A phenylalanine on a β-strand, with a tyrosine and a valine nearby, marked the site studied on a bacterial aspartate/glutamate leucyltransferase.

Target sequence: MRSLQIPLYRTRLSPCPYLPGQSEARVVAVLDELAPGAFDLLTAAGFRRTQRFVYRPDCPACSACVPVRIAVERFAWSRSFRKVWNRNRDLAVEERPPRATPEQYELFARYLASRHADGGMAKMDFDDYREMVEEAAPDTALVEFRDPSGRLVGATLTDRVADGLSGVYKFFDPDCERRSLGTLIVLWHVVRAFELGLPYVYLGYWIAGCRKMAYKNRFQPLERLAGAQWVAFEPDAESAAGA

Starting minibinder, 94 residues: MKEYKEELKELIEELEKAAIKEDVEAVEKVDKKIDELMERLVEDFGYGEDGDPQKMQFLEDLFYLARELLEKLAEKGVSSKYEDLLEKKNFAKI

Co-folded model of the target and the binder:
Amino acid sequence: MRSLQIPLYRTRLSPCPYLPGQSEARVVAVLDELAPGAFDLLTAAGFRRTQRFVYRPDCPACSACVPVRIAVERFAWSRSFRKVWNRNRDLAVEERPPRATPEQYELFARYLASRHADGGMAKMDFDDYREMVEEAAPDTALVEFRDPSGRLVGATLTDRVADGLSGVYKFFDPDCERRSLGTLIVLWHVVRAFELGLPYVYLGYWIAGCRKMAYKNRFQPLERLAGAQWVAFEPDAESAAGA
Amino acid sequence: MKEYKEELKELIEELEKAAIKEDVEAVEKVDKKIDELMERLVEDFGYGEDGDPQKMQFLEDLFYLARELLEKLAEKGVSSKYEDLLEKKNFAKI
Repeated sequence: MRSLQIPLYRTRLSPCPYLPGQSEARVVAVLDELAPGAFDLLTAAGFRRTQRFVYRPDCPACSACVPVRIAVERFAWSRSFRKVWNRNRDLAVEERPPRATPEQYELFARYLASRHADGGMAKMDFDDYREMVEEAAPDTALVEFRDPSGRLVGATLTDRVADGLSGVYKFFDPDCERRSLGTLIVLWHVVRAFELGLPYVYLGYWIAGCRKMAYKNRFQPLERLAGAQWVAFEPDAESAAGA
Repeated sequence: MKEYKEELKELIEELEKAAIKEDVEAVEKVDKKIDELMERLVEDFGYGEDGDPQKMQFLEDLFYLARELLEKLAEKGVSSKYEDLLEKKNFAKI
């Protein structure tokens, strides 16, 4: 029996931000238009959130974006994951309200600059960053990771939903390569979800042909959304399907 | 991002003027400029998850500006001519 109505919109067809040469469109729900519980349902249905938009892919000729989530209870702690976790035990972790600070923005800007091909400054100013952080869902946190000197080395904007944690966006010090902060932040989600009794960590999309998005299949057991059902992620099969 | 958002706002204002004058060709011309702006944005911010937030902020602005414009055109009695262009293209209900 279904009594919940969710207004959905389709976005303008435009260039794909993940795969050059592809066009993309999205199905979008607007956070402020959602009834209580609708955001939880959309997250479990493979939607992501950025600011006030809750969305999933709806591309005319492409199916490369695969929603994925980690099954927390059965998470496989590899030797390399244990090593990353133990190496970062000196970090202090603080879950804060989703409120932007200049300190966070300076880290965010350095992070974006390091990931652009030309090494240029991030094109988001502090007000853009503040919108990204503060236009948030009811149970969003900005999680800060600090070294023993108190220096901010990493952060993640994370939603808590009924059945899991959803990583909205993470950023970290690009000069701390030895710490493997990108991996650490995902592992933190798994540990935190376990502490909270939540079964899933939602990781947005896995995209086989996009190096920045393909790393997610390292975290197992991973589930992928196939139609309306979450099914086991078979790394070799999923990689071949994305080729 | 501020420059892209400002240019979008200027294009929406230009679109409003053209729509009120019922100049369909001018409306279509401005709409093509919006497409060109989105192409530049994706090209400038790079590919991958780092570029996606900037595109989503732009899409959010376009969504609200287009809705606001359609409301203004309704007050002027001309909105029905532009529902396909503004609503169906930018935030079509499903």

All structures and outcomes here were computed, and none was measured in an assay. Each mutant was built on and compared with the incumbent, the best design so far. Mutations always refer to the binder.

## Mutant 1

D50Y+Q54W was predicted to leave the stability of the complex about the same, and the starting design remained the incumbent. In binder helix 3, Y50 gave up salt bridges to target R115 and K212 and packed against target L112 and H116, while W54 added target P17. New packing may have offset the lost charge pairs.

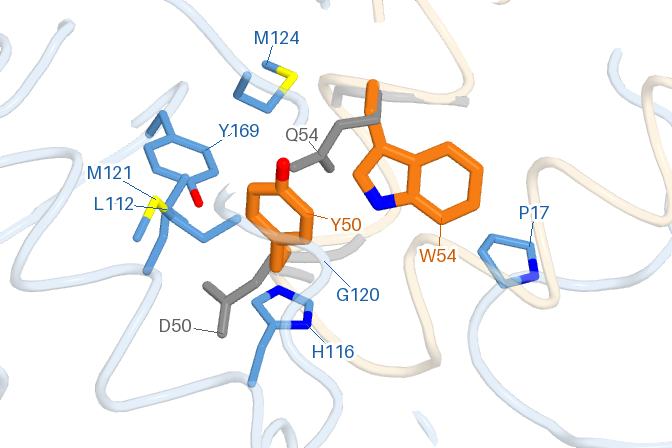
D50Y+Q54W near target P17, L112, H116 and M124, with old side chains gray, new ones orange and target residues blue. Dashes in these pictures mark polar contacts in a single prediction; the discussion ignores those that don't recur across predictions.

## Mutant 2

P53M+A92E was predicted to stabilize the complex and became the incumbent. In helix 3, the proline had touched only target Y169, whereas methionine also reached F108, M124 and M132, apparently filling a hydrophobic pocket. On the binder's strand, E92 kept its backbone hydrogen bond to target R10 and added a salt bridge. Either mutation could have been responsible.

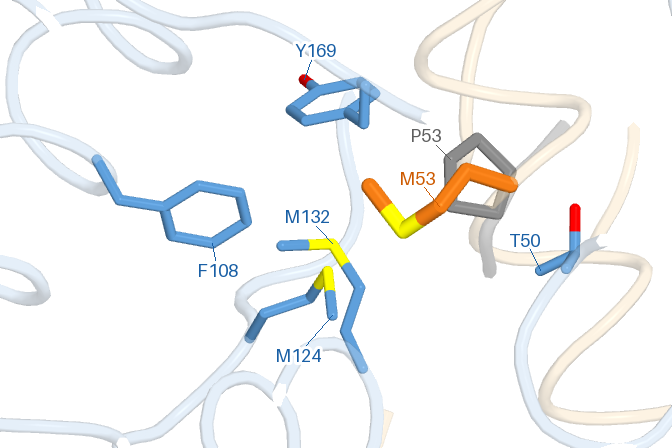
P53M among target F108, M124, M132 and Y169.

## Mutant 3

D44R+D50L destabilized the modelled complex and was discarded. R44, in helix 2, lost the backbone hydrogen bonds to target M121 and A122. L50 still packed on target L112 but gave up its polar links to R115, H116 and Y169. As tyrosine had been tolerated at position 50, losing that charge was probably not the whole explanation.

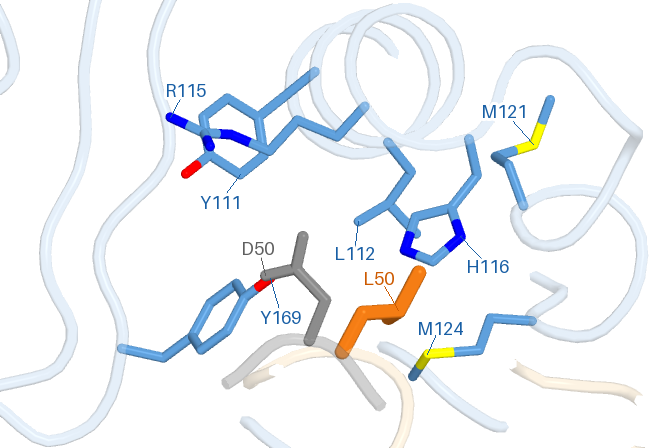
D50L near target L112, R115, H116 and Y169.

## Mutant 4

With D35P+D50E, predicted stability hardly moved, and the incumbent stood. P35, in helix 2, replaced a salt bridge to target R12 with packing. E50 kept the hydrogen bonds to target H116 and Y169 but not the bridge to R115. Neither charge pair appeared indispensable.

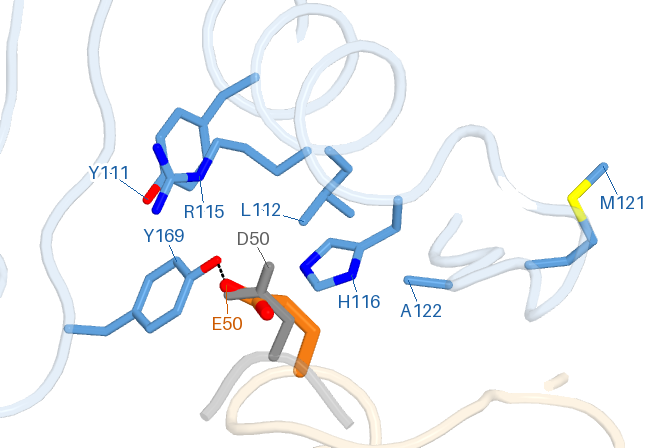
D50E near target R115, H116 and Y169.

## Mutant 5

E43H+K55R also made no appreciable predicted difference and was not kept. Binder position 43 had no persistent contact before or after. In helix 3, R55 lost the hydrogen bond to target S14 but preserved those to the P15 backbone and the charged E24, suggesting that either basic residue could serve.

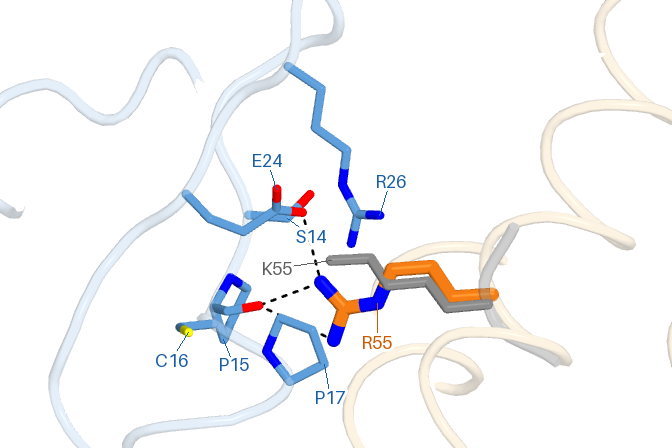
K55R beside target S14, P15, P17 and E24.

## Mutant 6

The model predicted that G46S+M56V+F63V would destabilize the complex, so it was dropped. Loop residue S46 gained hydrogen bonds to target H116 and G120. In helix 3, however, V56 no longer reached target R26, and V63 lost target Y9 and V30, keeping only F53. The valines were probably too short to cover this surface.

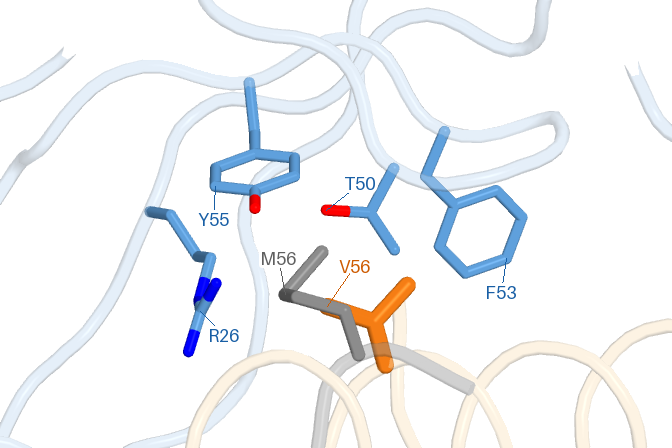
M56V against target R26, T50, F53 and Y55.

## Mutant 7

I34Y+Q54M+F63W was predicted to stabilize the complex and replaced the incumbent. Y34, in helix 2, packed on target R12 as isoleucine had. M54 exchanged target M121 for L112 while retaining M124, and W63 covered target V30 and F53 but left Y9. Binder Y64 also gained a hydrogen bond to target D32. Larger rings and a nonpolar position 54 plausibly improved burial, though their shares could not be separated.

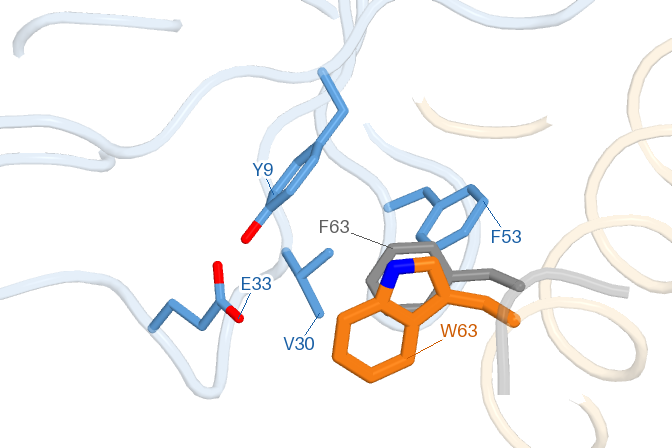
F63W among target Y9, V30, E33 and F53.

## Mutant 8

D35F+W63L was predicted to destabilize the complex severely and was rejected. F35 abandoned the salt bridge to target R12 for packing on S14 and P15, while L63 lost target V30. Binder Y34, V42 and K55 lost packing too. The result echoed the earlier valine at position 63, but the bulky F35 may also have disturbed the fit of helix 2.

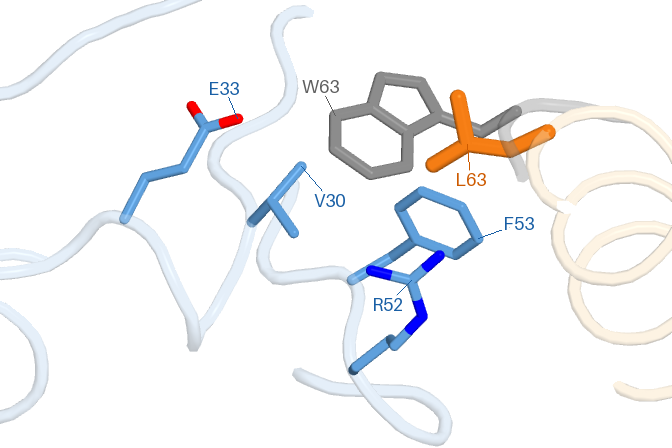
W63L near target V30 and F53.

## Mutant 9

Q57M+I94L was neutral in the prediction, leaving the incumbent in place. In helix 3, M57 traded hydrogen bonds to target Q51 and the D128 backbone for packing on M124 and M132, perhaps an even exchange. The C-terminal L94 reproduced the isoleucine's contacts.

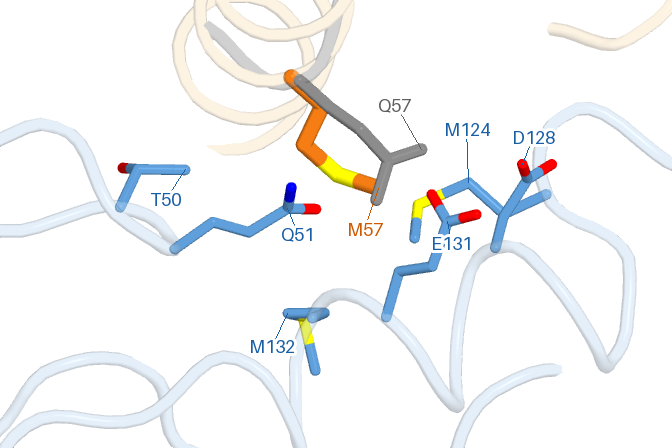
Q57M among target Q51, M124, D128 and M132.

## Mutant 10

D35S+D52N+I94L neither stabilized nor destabilized the modelled complex and was set aside. S35 and the helix 3 residue N52 replaced salt bridges to target R12 and R26, respectively, with hydrogen bonds. N52 also kept its packing on target P17 and Y18, so shape and hydrogen bonding seemed more important there than charge. L94 again matched isoleucine.

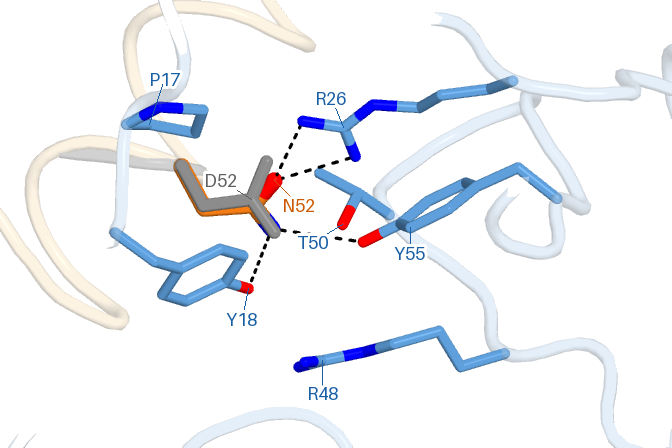
D52N beside target P17, Y18, R26 and Y55.

## Mutant 11

Destabilization was predicted for Y47M+G48V+E60V, which was not retained. M47 left the target's P17, Y18 and P20 loop for H116, and V48 gained packing but lost the backbone hydrogen bond to target P17. In helix 3, V60 lost hydrogen bonds to target Q51 and R52. Removing the acid from near target E131 and E135 evidently did not compensate.

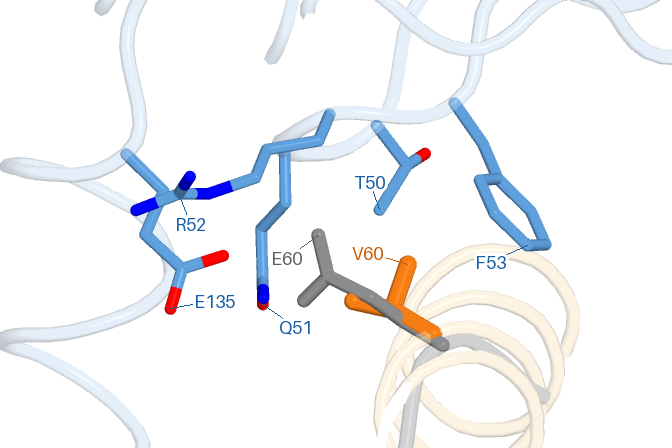
E60V near target Q51, R52, F53 and E135.

## Mutant 12

E39K+I94L left computed stability essentially unchanged, and the incumbent held. K39, in helix 2, only grazed target P15, on which the glutamate had packed, suggesting a peripheral contact. L94 preserved the backbone hydrogen bond to target L8 and the surrounding packing.

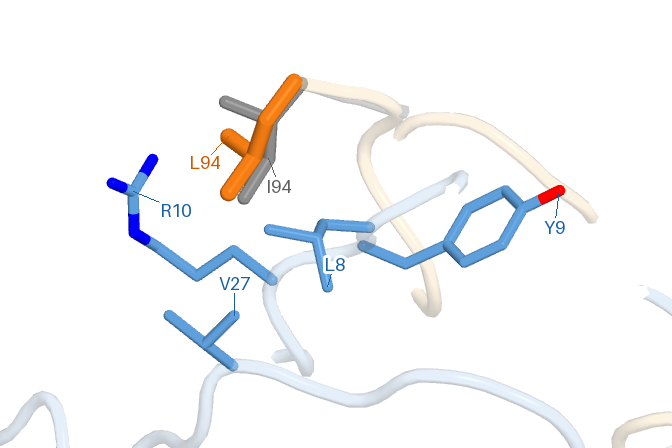
I94L against target L8, Y9, R10 and V27.

## Mutant 13

D31E+L59I+F91L was predicted to destabilize the complex and went no further. The longer E31, in helix 2, lost the salt bridge to target R12, while position 59 stayed marginal to the interface. On the strand, L91 still met target Y9, T11 and F53. The missing bridge or aromatic ring might have mattered, but the contacts did not settle which.

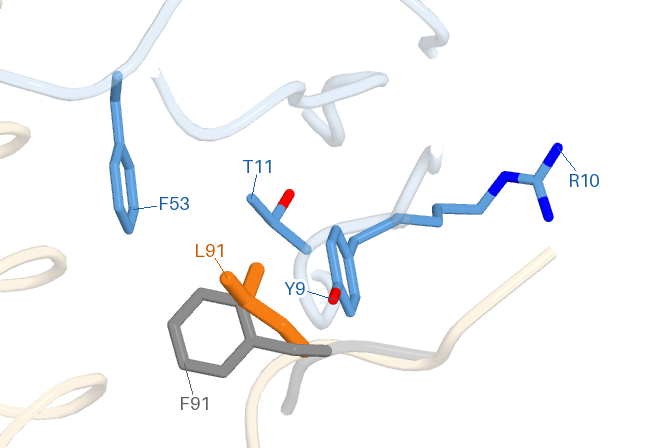
F91L among target Y9, T11 and F53.

## Mutant 14

E49S+D52T likewise destabilized the predicted complex and was discarded. S49, early in helix 3, forfeited salt bridges to target R48 and K216. T52 kept a hydrogen bond to target Y18 but, unlike asparagine, lost R26 and the packing on P17 and Y18. Both side chains probably lacked the necessary reach.

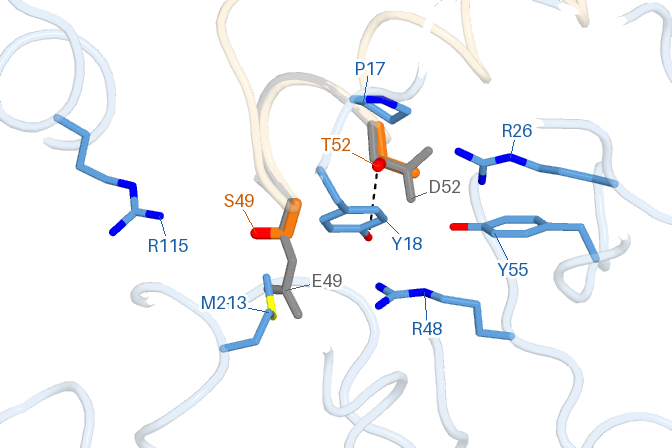
E49S+D52T near target P17, Y18, R26 and R48.

## Mutant 15

For F45W+Y47F+F91K, the prediction was a destabilized complex, and the incumbent stayed. W45 made only glancing contact, like the phenylalanine before it, and F47 preserved the packing on the target's proline-rich loop. K91 lost the packing on target Y9, T11 and F53, making it the likeliest cause.

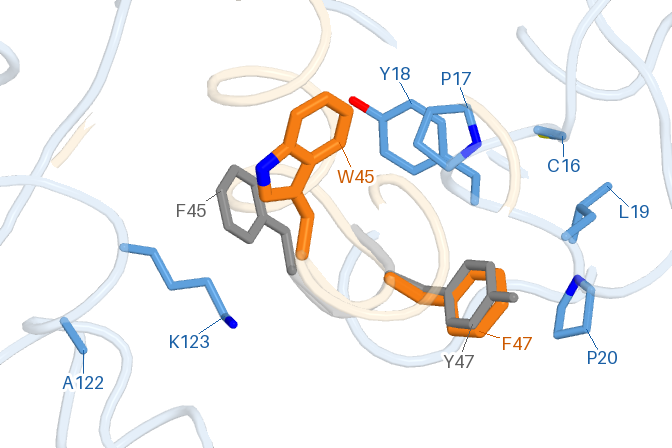
Y47F+F45W near target P17, Y18, P20 and K123.

## Mutant 16

G48D+D50F had little effect on predicted stability and was not adopted. D48 retained the backbone hydrogen bond to target P17 and added a salt bridge to K212. F50 exchanged its polar contacts for packing on target F108, L112, H116 and M124, which may have balanced the loss.

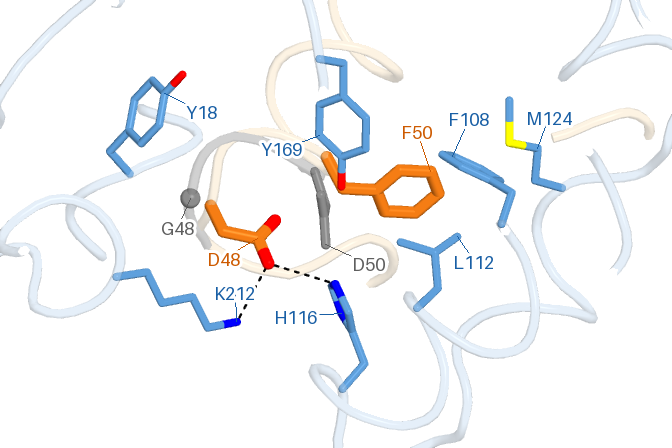
G48D+D50F among target F108, L112, H116 and K212.

## Mutant 17

M38F+F91R was predicted to destabilize the complex and was rejected. F38, in helix 2, gained packing on target S14, but R91, like lysine, failed to pack on target Y9, T11 and F53. A charged side chain seemed poorly suited to this largely aromatic patch.

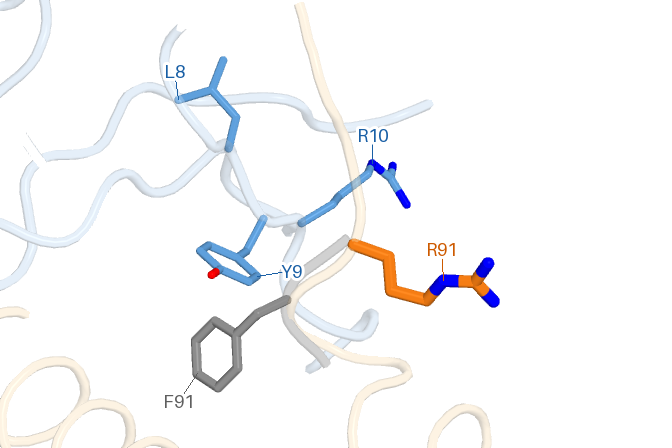
F91R near target L8, Y9 and R10, with the old binder laid onto the new pose.

## What the predictions favored

The best design was mutant 7, carrying I34Y+P53M+Q54M+F63W+A92E. Its interface was predicted with confidence, and its complex was modelled as more stable than the starting one.

Final sequence: MKEYKEELKELIEELEKAAIKEDVEAVEKVDKKYDELMERLVEDFGYGEDGDMMKMQFLEDLWYLARELLEKLAEKGVSSKYEDLLEKKNFEKI

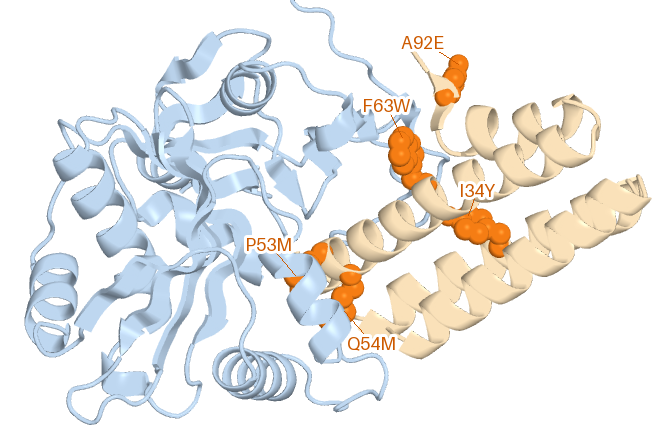
The final complex, with the target pale blue, the binder pale orange and side chains differing from the start as orange spheres.

Because mutations were tested in groups, the preferences at single positions remained inferences. The predictions favored nonpolar packing around target F53, supplied by a large aromatic at binder position 63, phenylalanine at 91 and methionine at 56. They also favored methionines at binder positions 53 and 54 against the hydrophobic region around target M124, and an aromatic at 47 on the proline-rich loop. The best design also placed binder Y34 on target R12 and paired its C-terminal backbone with target L8 and R10.

Among polar binder positions, the predictions favored keeping acids at 31, 49 and 60, aspartate or asparagine at 52, and a basic residue at 55. Positions 50, 57 and 94 accepted some substitution. The changes to avoid were smaller aliphatic residues at 56, 63 or 91, a positive charge at 91, and mutations that broke the backbone hydrogen bond from 48 to target P17.